Target, a type II toxin-antitoxin system RelE/ParE family toxin from bacteria: MTYQIEYTESAIDDIAYFKKYERVLIVTAIEEQLTYEPIREVRNRKPMGANALARWEVRVGKYRIFYDVEVLDRVVLIKAVGWKAHNTLYIRGKEYPL

Starting antibody Fv: VH: QVQLVQSGAEVKKPGASVKVSCKAFGYNFRYSIIHWVRQAPGQGLEWVGWISALRGESNYAQKFQGRVTMTRDTSISTAYMELSRLRSDDTAVYYCARLNPEVLNLDIWGQGTMVTVSS VL: DIQMTQSPSSVSASVGDRVTIACRASESVGSSLNWYQQRPGKAPQLLIYAASSLQSGVPSRFSGSGSGTDFTLTINSLQPEDFATYYCQQSDSFPLTFGGGTKLEIK

Backbone model:
Amino acid sequence: MTYQIEYTESAIDDIAYFKKYERVLIVTAIEEQLTYEPIREVRNRKPMGANALARWEVRVGKYRIFYDVEVLDRVVLIKAVGWKAHNTLYIRGKEYPL
Amino acid sequence: QVQLVQSGAEVKKPGASVKVSCKAFGYNFRYSIIHWVRQAPGQGLEWVGWISALRGESNYAQKFQGRVTMTRDTSISTAYMELSRLRSDDTAVYYCARLNPEVLNLDIWGQGTMVTVSS
Amino acid sequence: DIQMTQSPSSVSASVGDRVTIACRASESVGSSLNWYQQRPGKAPQLLIYAASSLQSGVPSRFSGSGSGTDFTLTINSLQPEDFATYYCQQSDSFPLTFGGGTKLEIK
């Protein structure tokens, strides 16, 4: 059973900020990790608090991918993509307080 | 068992091309990013480029731009590196290696393919 | 590209010795630093990742330390199988780049 992966307009813009090789890495990880069991908690994939960019986060090296899941419709919605440096999240170069 | 198995040694003349294969076993190659790294005799490791199995996207070190082409065939879990217009200083062992996307290291390496370029 | 510099280029040592190998990055890579061991005639094998984490199956006599630009691989109580070439590699930024290698030879 697979999930359809969709992107918000904001997430598309977030991804476009990265260099080509970074975009390939990010998109590959999204498809690899979120097509099956996107809500299974593992070392690099965890639920988030109710106030955040999304309900779920997946970690790929320094990169962070924030997504919501609609289980009944089998849709993963990518909400934001950024990176962490020194425990601070950045989205399109702008610090994002969590 | 997760492994990468490469094609056998090649002897080529200057100006020829070589195509090295790298077949993956024991994991889902569809989402793999494969790096190619070479090592001339007695020398260190030199990065050649990478290819994404998912979309066939690739990126090459500037030194090899215009002479290297990386491809893959996901139906047989195999990546390829082709190097054209060979010169004697292309003599090296060519390795494929899998990128581990979680920690961004090269965790599985092929056994290497010796390519000898001599007149 | 991030330049990786290893020192020394070679070390001569005896079984039982402690050896330290240094790796320096041209700019900060945080903890995104890996170490590989390459025995003669063999492919490199991952030894340490994330600066200090041992890969599964790697003996505890190997340890890694450092962050930012300066990193160290230490081998305590050398064994005959440890005579090999060691490479560092940064994984903070693409392209991934390697140090020049350190050859560890039996004295």
């Amino acid at each position: 059973m697979t999930y359809q992966i969709e992107y918000t307009e904001s997430a598309i813009d977030d991804i476009a900020y990265f260099k080509k090789y970074e975009r390939v890495l990010i998109v590959t990880a999204i498809e690899e990790q979120l097509t099956y069991e996107p809500i299974r908690e593992v070392r690099n994939r965890k639920p988030m608090g109710a106030n955040a960019l999304a309900r779920w986060e997946v970690r790929v090296g320094k990169y962070r991918i924030f997504y919501d899941v609609e289980v009944l419709d089998r849709v993963v919605l990518i909400k934001a993509v950024g990176w962490k440096a020194h425990n601070t999240l950045y989205i399109r170069g702008k610090e994002y307080p969590l | 068992q997760v492994q990468l198995v490469q094609s056998g040694a090649e002897v080529k003349k200057p100006g020829a091309s070589v195509k090295v294969s790298c077949k993956a076993f024991g994991y889902n190659f569809r989402y793999s990013i494969i790096h190619w790294v070479r090592q001339a005799p007695g020398q260190g490791l030199e990065w050649v480029g990478w290819i994404s199995a998912l979309r066939g996207e690739s990126n090459y070190a500037q030194k090899f731009q215009g002479r290297v082409t990386m491809t893959r065939d996901t139906s047989i879990s195999t990546a390829y590196m082709e190097l054209s217009r060979l010169r004697s200083d292309d003599t090296a062992v060519y390795y494929c290696a899998r990128l581990n996307p979680e920690v961004l290291n090269l965790d599985i390496w092929g056994q290497g393919t010796m390519v000898t370029v001599s007149s | 590209d991030i330049q990786m510099t290893q020192s020394p280029s070679s070390v001569s040592a005896s079984v039982g010795d402690r050896v330290t190998i240094a790796c320096r990055a041209s700019e900060s890579v945080g903890s995104s630093l890996n170490w590989y061991q390459q025995r003669p005639g063999k492919a490199p094998q991952l030894l340490i990742y994330a600066a200090s984490s041992l890969q599964s199956g790697v003996p505890s006599r190997f340890s890694g330390s450092g962050s930012g630009t300066d990193f160290t691989l230490t081998i305590n109580s050398l064994q005959p199988e440890d005579f090999a070439t060691y490479y560092c590699q940064q994984s903070d930024s693409f392209p991934l780049t390697f140090g020049g290698g350190t050859k560890l030879e039996i004295k």

The site combined a helical face of the target, running from K20 to Q33, with loop residues R43 and N44 and the strand and loop residues from R59 to Y63. Target Y21, V24, L25 and V27 offered a hydrophobic surface, with charges nearby at K20, E31, E32, R43 and K62.

HC and LC mark the antibody's heavy and light chains, each numbered sequentially. All structures and binding effects here were computed, not measured. Each design was built on, and compared with, the best one so far, called the parent sequence.

## Design 1: HC R55F

HC R55, in CDR-H2, formed a salt bridge with target E31. Applying R55F yielded a binder predicted to be tighter, and the edit was carried forward. The phenylalanine lay against target V24 and V27, and neighbouring HC L54 picked up target T28. Covering this hydrophobic part of the helix was probably worth more than the salt bridge.

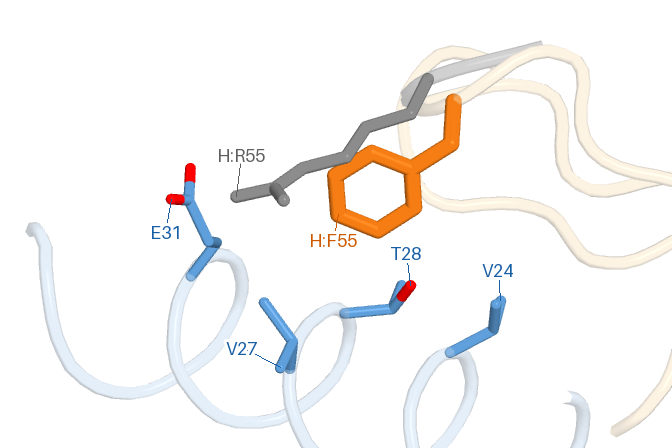
HC R55F beside target V24, V27, T28 and E31, with the old side chain gray, the new one orange and target residues blue. Dashes in these pictures mark polar contacts in a single prediction; the description keeps to bonds found in a majority of the models.

## Design 2: HC L54I/LC F94Y

HC L54, in CDR-H2, touched target T28, while LC F94, in CDR-L3, met target Y21 through packing and a backbone hydrogen bond. Grafting both edits onto the parent sequence greatly loosened its predicted grip, and they were dropped. The variant could not be placed reliably on the target. Either the earlier branching of isoleucine or the added hydroxyl may have fitted badly, but their effects were not separated.

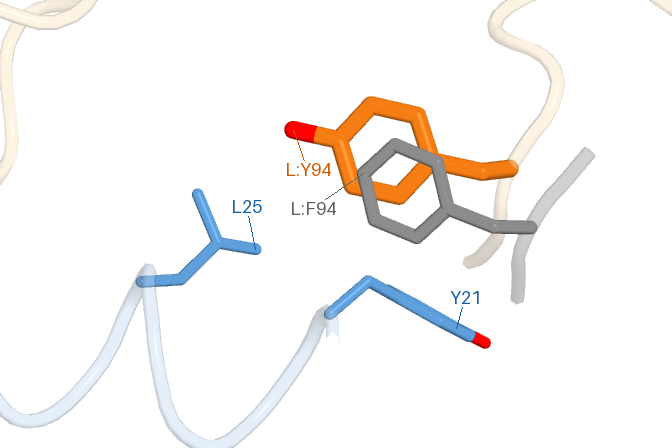
LC F94Y near target Y21 and L25.

## Design 3: HC W50V/L104P

HC W50, in CDR-H2, rested on target Y21 and V24, and HC L104, in CDR-H3, on target L25 and G61. The modelled grip of the W50V/L104P variant loosened sharply, so the parent sequence stayed. No dependable binding arrangement emerged. Valine offers much less surface than tryptophan, and proline restricts a loop's backbone, so either edit could have been responsible.

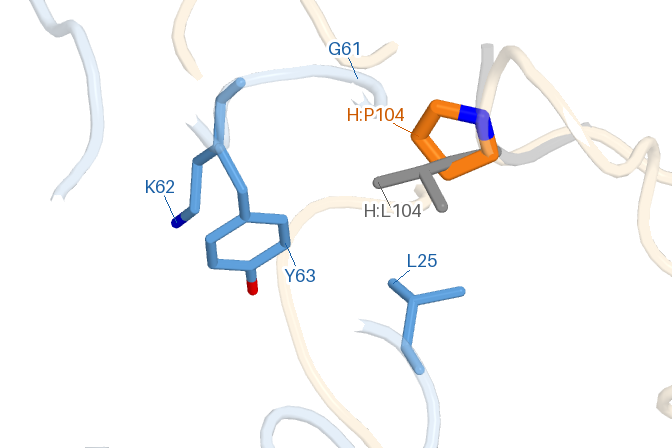
HC L104P, overlaid on the parent sequence's pose, with target L25, G61, K62 and Y63.

## Design 4: HC Y31L/LC D92S

HC Y31, in CDR-H1, lay across target T28, E31 and E32. LC D92, in CDR-L3, held target K62 by a salt bridge and a backbone hydrogen bond. Modelled with the target, the double variant was seemingly a far weaker binder and was set aside. Its position was too uncertain to assign contacts. The cost may have come from losing the ring, the negative charge or both.

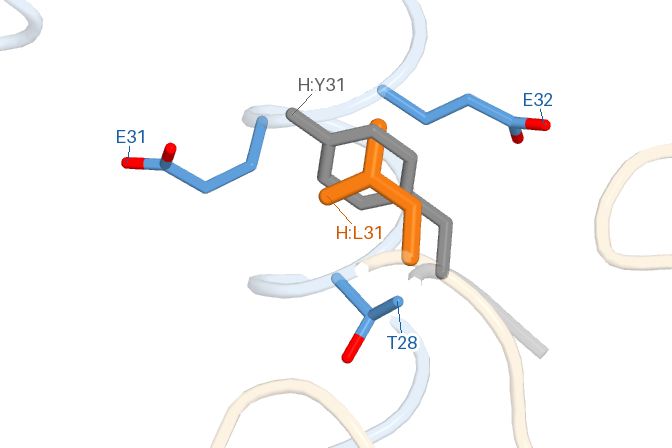
HC Y31L with target T28, E31 and E32.

## Design 5: LC D92E

This edit lengthened LC D92, the partner of target K62, while keeping its charge. The variant's affinity was estimated to be close to that of the parent sequence, which was retained. Glutamate preserved the salt bridge, although the backbone hydrogen bond to K62 disappeared, as did that between LC F94 and target Y21. Either acid apparently reached the lysine well enough.

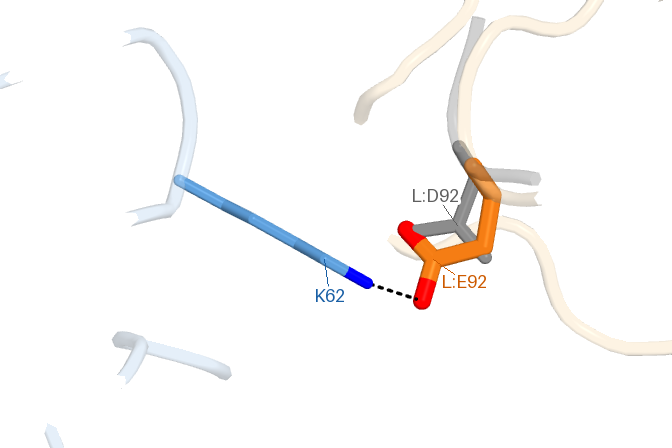
LC D92E next to target K62.

## Design 6: HC P101V/V103D

In CDR-H3, HC P101 only grazed target L25, E32, V60 and G61, and HC V103 just brushed G61. Together, P101V/V103D yielded a tighter binder in the prediction and became part of the parent sequence. HC V101 settled against target L25 and A29, and HC D103 formed a salt bridge with target R43, while HC L54 lost target T28. Added packing and charge pairing were both plausible contributors, and neither edit was tested alone.

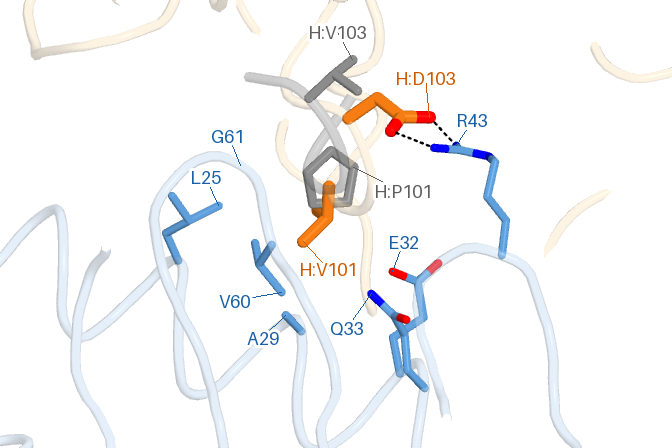
HC P101V/V103D among target L25, A29, E32, Q33, R43, V60 and G61.

## Design 7: LC F94L

The ring of LC F94 sat against target Y21. Grafting F94L onto the parent sequence improved its computed grip, and the edit was kept. Leucine still touched Y21, which now also packed against and hydrogen-bonded to HC H35. HC I33 gained target V24, while LC D92 lost its backbone hydrogen bond to target K62. The smaller side chain may have let Y21 seat more closely against the heavy chain.

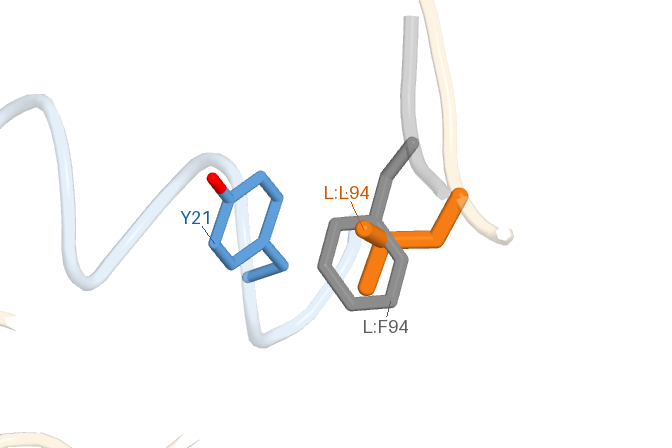
LC F94L beside target Y21.

## Design 8: HC F55S

HC F55 covered target V24 and V27. With F55S, the predicted grip loosened greatly, so phenylalanine stayed. Serine made only glancing contact with V24, and HC E57 lost its salt bridge to target K20. Both arginine and serine had now fared worse than phenylalanine, suggesting that this position benefited from a large nonpolar surface.

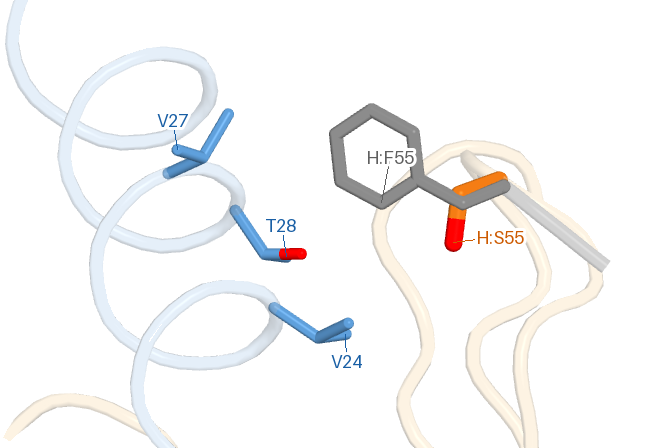
HC F55S with target V24, V27 and T28.

## Design 9: HC Y31F

HC Y31 leaned on target E31 and E32. The Y31F variant, modelled in the complex, seemed no different as a binder and was not adopted. Phenylalanine touched the same glutamates, which suggested that the ring supplied the contact and the hydroxyl added little.

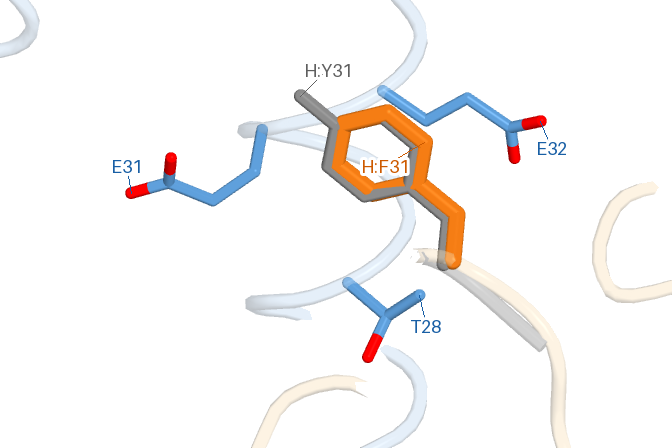
HC Y31F near target T28, E31 and E32.

## Design 10: HC L99W

HC L99, in CDR-H3, lay just within reach of target Y21 and L25. The L99W variant's affinity was estimated to be lower than that of the parent sequence, and leucine was retained. Tryptophan packed against L25, and backbone hydrogen bonds appeared between LC D92 and target K62 and between LC L94 and target Y21. However, HC H35 lost its hold on Y21, and HC I33 lost target V24. The bulky ring probably disturbed the fit seen after design 7.

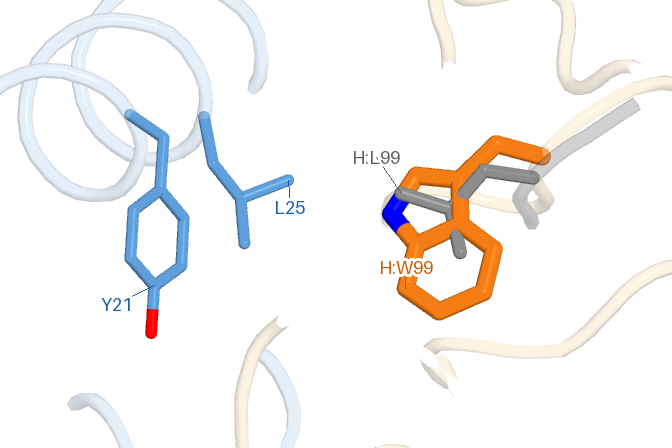
HC L99W beside target Y21 and L25.

## Design 11: HC L104Y/LC Y49A

HC L104 nestled among target L25, V60, G61 and Y63, while framework residue LC Y49 skimmed target R43. Applying both edits yielded a binder predicted to be much looser, and neither was kept.

HC Y104 retained only L25, and LC A49 made no consistent contact. Elsewhere, HC Y31 and L54 gained target T28 and HC V101 gained target V60, but HC I33 and E57 lost target V24 and HC S58 lost target K20. Tyrosine may have been too large for the leucine's niche and shifted the interface, though a cost from the LC edit could not be excluded.

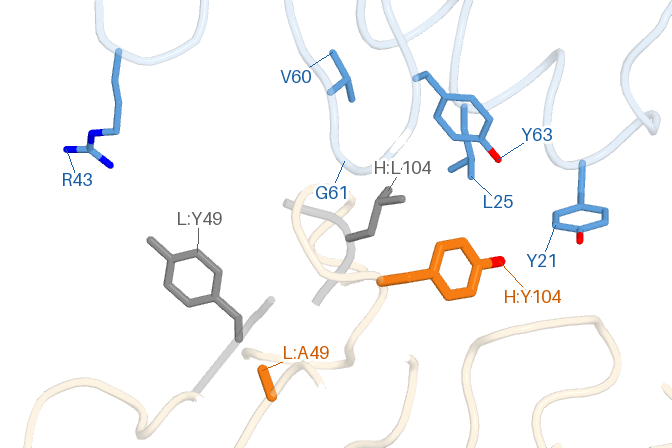
HC L104Y/LC Y49A with target Y21, L25, R43, V60, G61 and Y63.

## Design 12: HC W50Y

HC W50 spanned target K20, Y21 and V24. Grafting W50Y onto the parent sequence left its predicted grip about the same, and tryptophan stayed. Tyrosine touched only Y21, HC I33 lost target L25, and HC S58 lost its backbone hydrogen bond to K20. These losses did not explain the even result, though an aromatic ring against Y21 may have been enough.

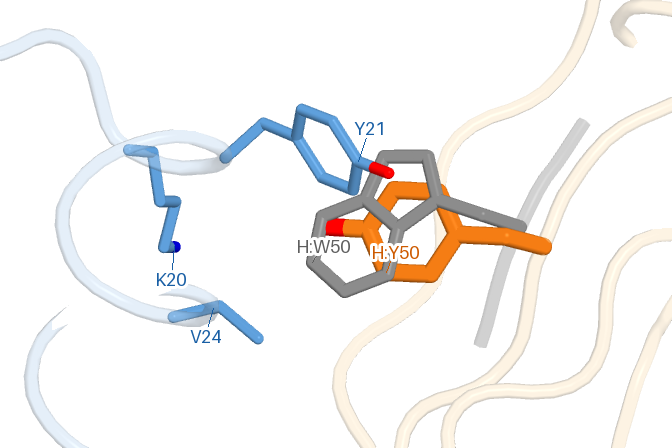
HC W50Y near target K20, Y21 and V24.

## Design 13: HC E102Q

HC E102, in CDR-H3, formed a salt bridge with target R43, touched target N44 and shared a backbone-to-backbone hydrogen bond with target G61. The computed grip of the E102Q variant neither tightened nor loosened appreciably, so the parent sequence stood. Glutamine hydrogen-bonded to R43 and kept the other contacts. The charge was perhaps dispensable because HC D103 also paired with R43.

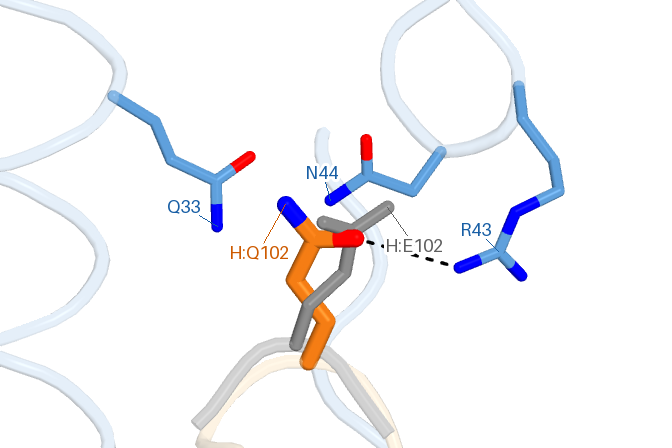
HC E102Q with target Q33, R43 and N44.

## Design 14: HC S58G

HC S58, in CDR-H2, made a backbone hydrogen bond to target K20. In the modelled complex, the S58G variant seemed to bind about as well, and it was not carried forward. Glycine kept that bond, although HC E57 lost target V24. The serine side chain probably mattered little to an interaction made by the main chain.

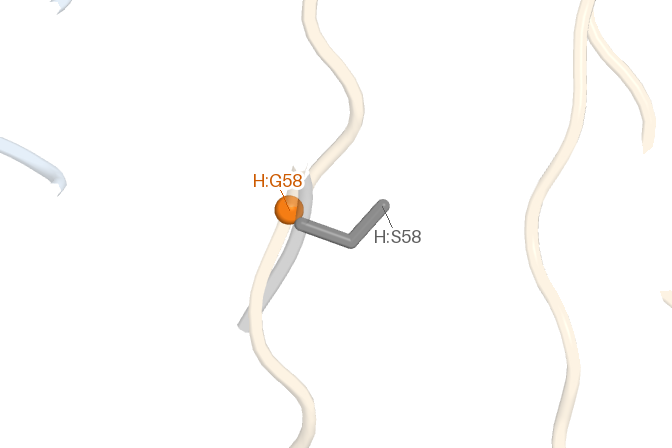
HC S58G, with no target residue close enough to be drawn.

## Design 15: HC H35S

HC H35, in CDR-H1, packed against and hydrogen-bonded to target Y21. The H35S variant's affinity was estimated to be near that of the parent sequence, which remained in place. Serine had no lasting target contact, HC I33 lost target V24 and L25, and HC W50 traded V24 for L25. New hydrogen bonds, between HC E102 and target N44 and between LC D92 and target K62, may have compensated.

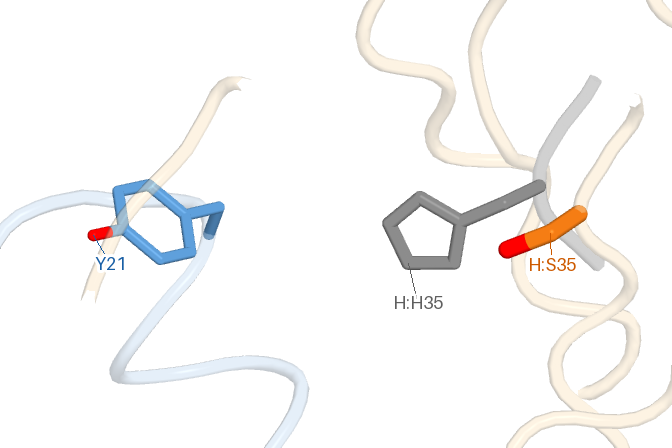
HC H35S beside target Y21.

## The best design and what the target favored

The best design carried HC R55F/P101V/V103D and LC F94L. It was predicted to bind far better than the start, and its interface was modelled with confidence.

Its sequence: VH: QVQLVQSGAEVKKPGASVKVSCKAFGYNFRYSIIHWVRQAPGQGLEWVGWISALFGESNYAQKFQGRVTMTRDTSISTAYMELSRLRSDDTAVYYCARLNVEDLNLDIWGQGTMVTVSS VL: DIQMTQSPSSVSASVGDRVTIACRASESVGSSLNWYQQRPGKAPQLLIYAASSLQSGVPSRFSGSGSGTDFTLTINSLQPEDFATYYCQQSDSLPLTFGGGTKLEIK

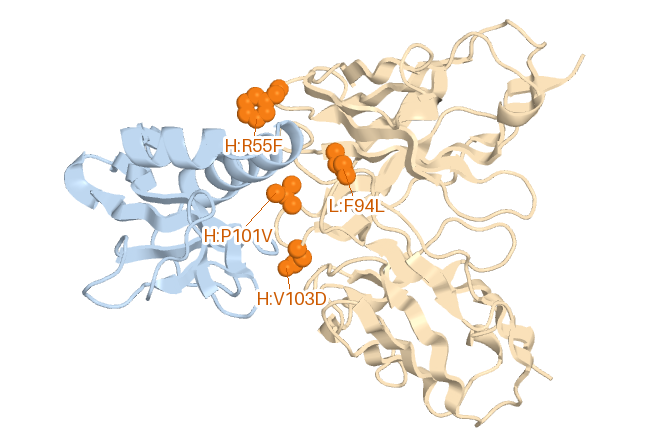
The whole final complex, with the target pale blue, the binder pale orange and side chains that differ from the start as orange spheres.

Along the target's helical face, the predictions favored well-fitted hydrophobic side chains. The clearest cases were phenylalanine at HC 55 over target V24 and V27, and leucine at LC 94 against target Y21. HC I33, V101 and L104 extended that packing, with L104 linking target L25 to V60, G61 and Y63. Either aromatic residue tried at HC 31 or HC 50 served about equally well.

Around this core, the best design set acids against the target's basic residues: HC E57 with K20, HC E102 and D103 with R43, and LC D92 with K62. Glutamate at LC 92, glutamine at HC 102, glycine at HC 58 and serine at HC 35 were each tolerated without a predicted gain.

The predictions argued against serine or arginine at HC 55 and tryptophan's bulk at HC 99. They also disfavored every design that replaced HC L104, removed the ring at HC 31 or HC 50, or removed the charge at LC 92, as well as HC L54I/LC F94Y. Those warnings came from paired edits, so they were less certain for any single position.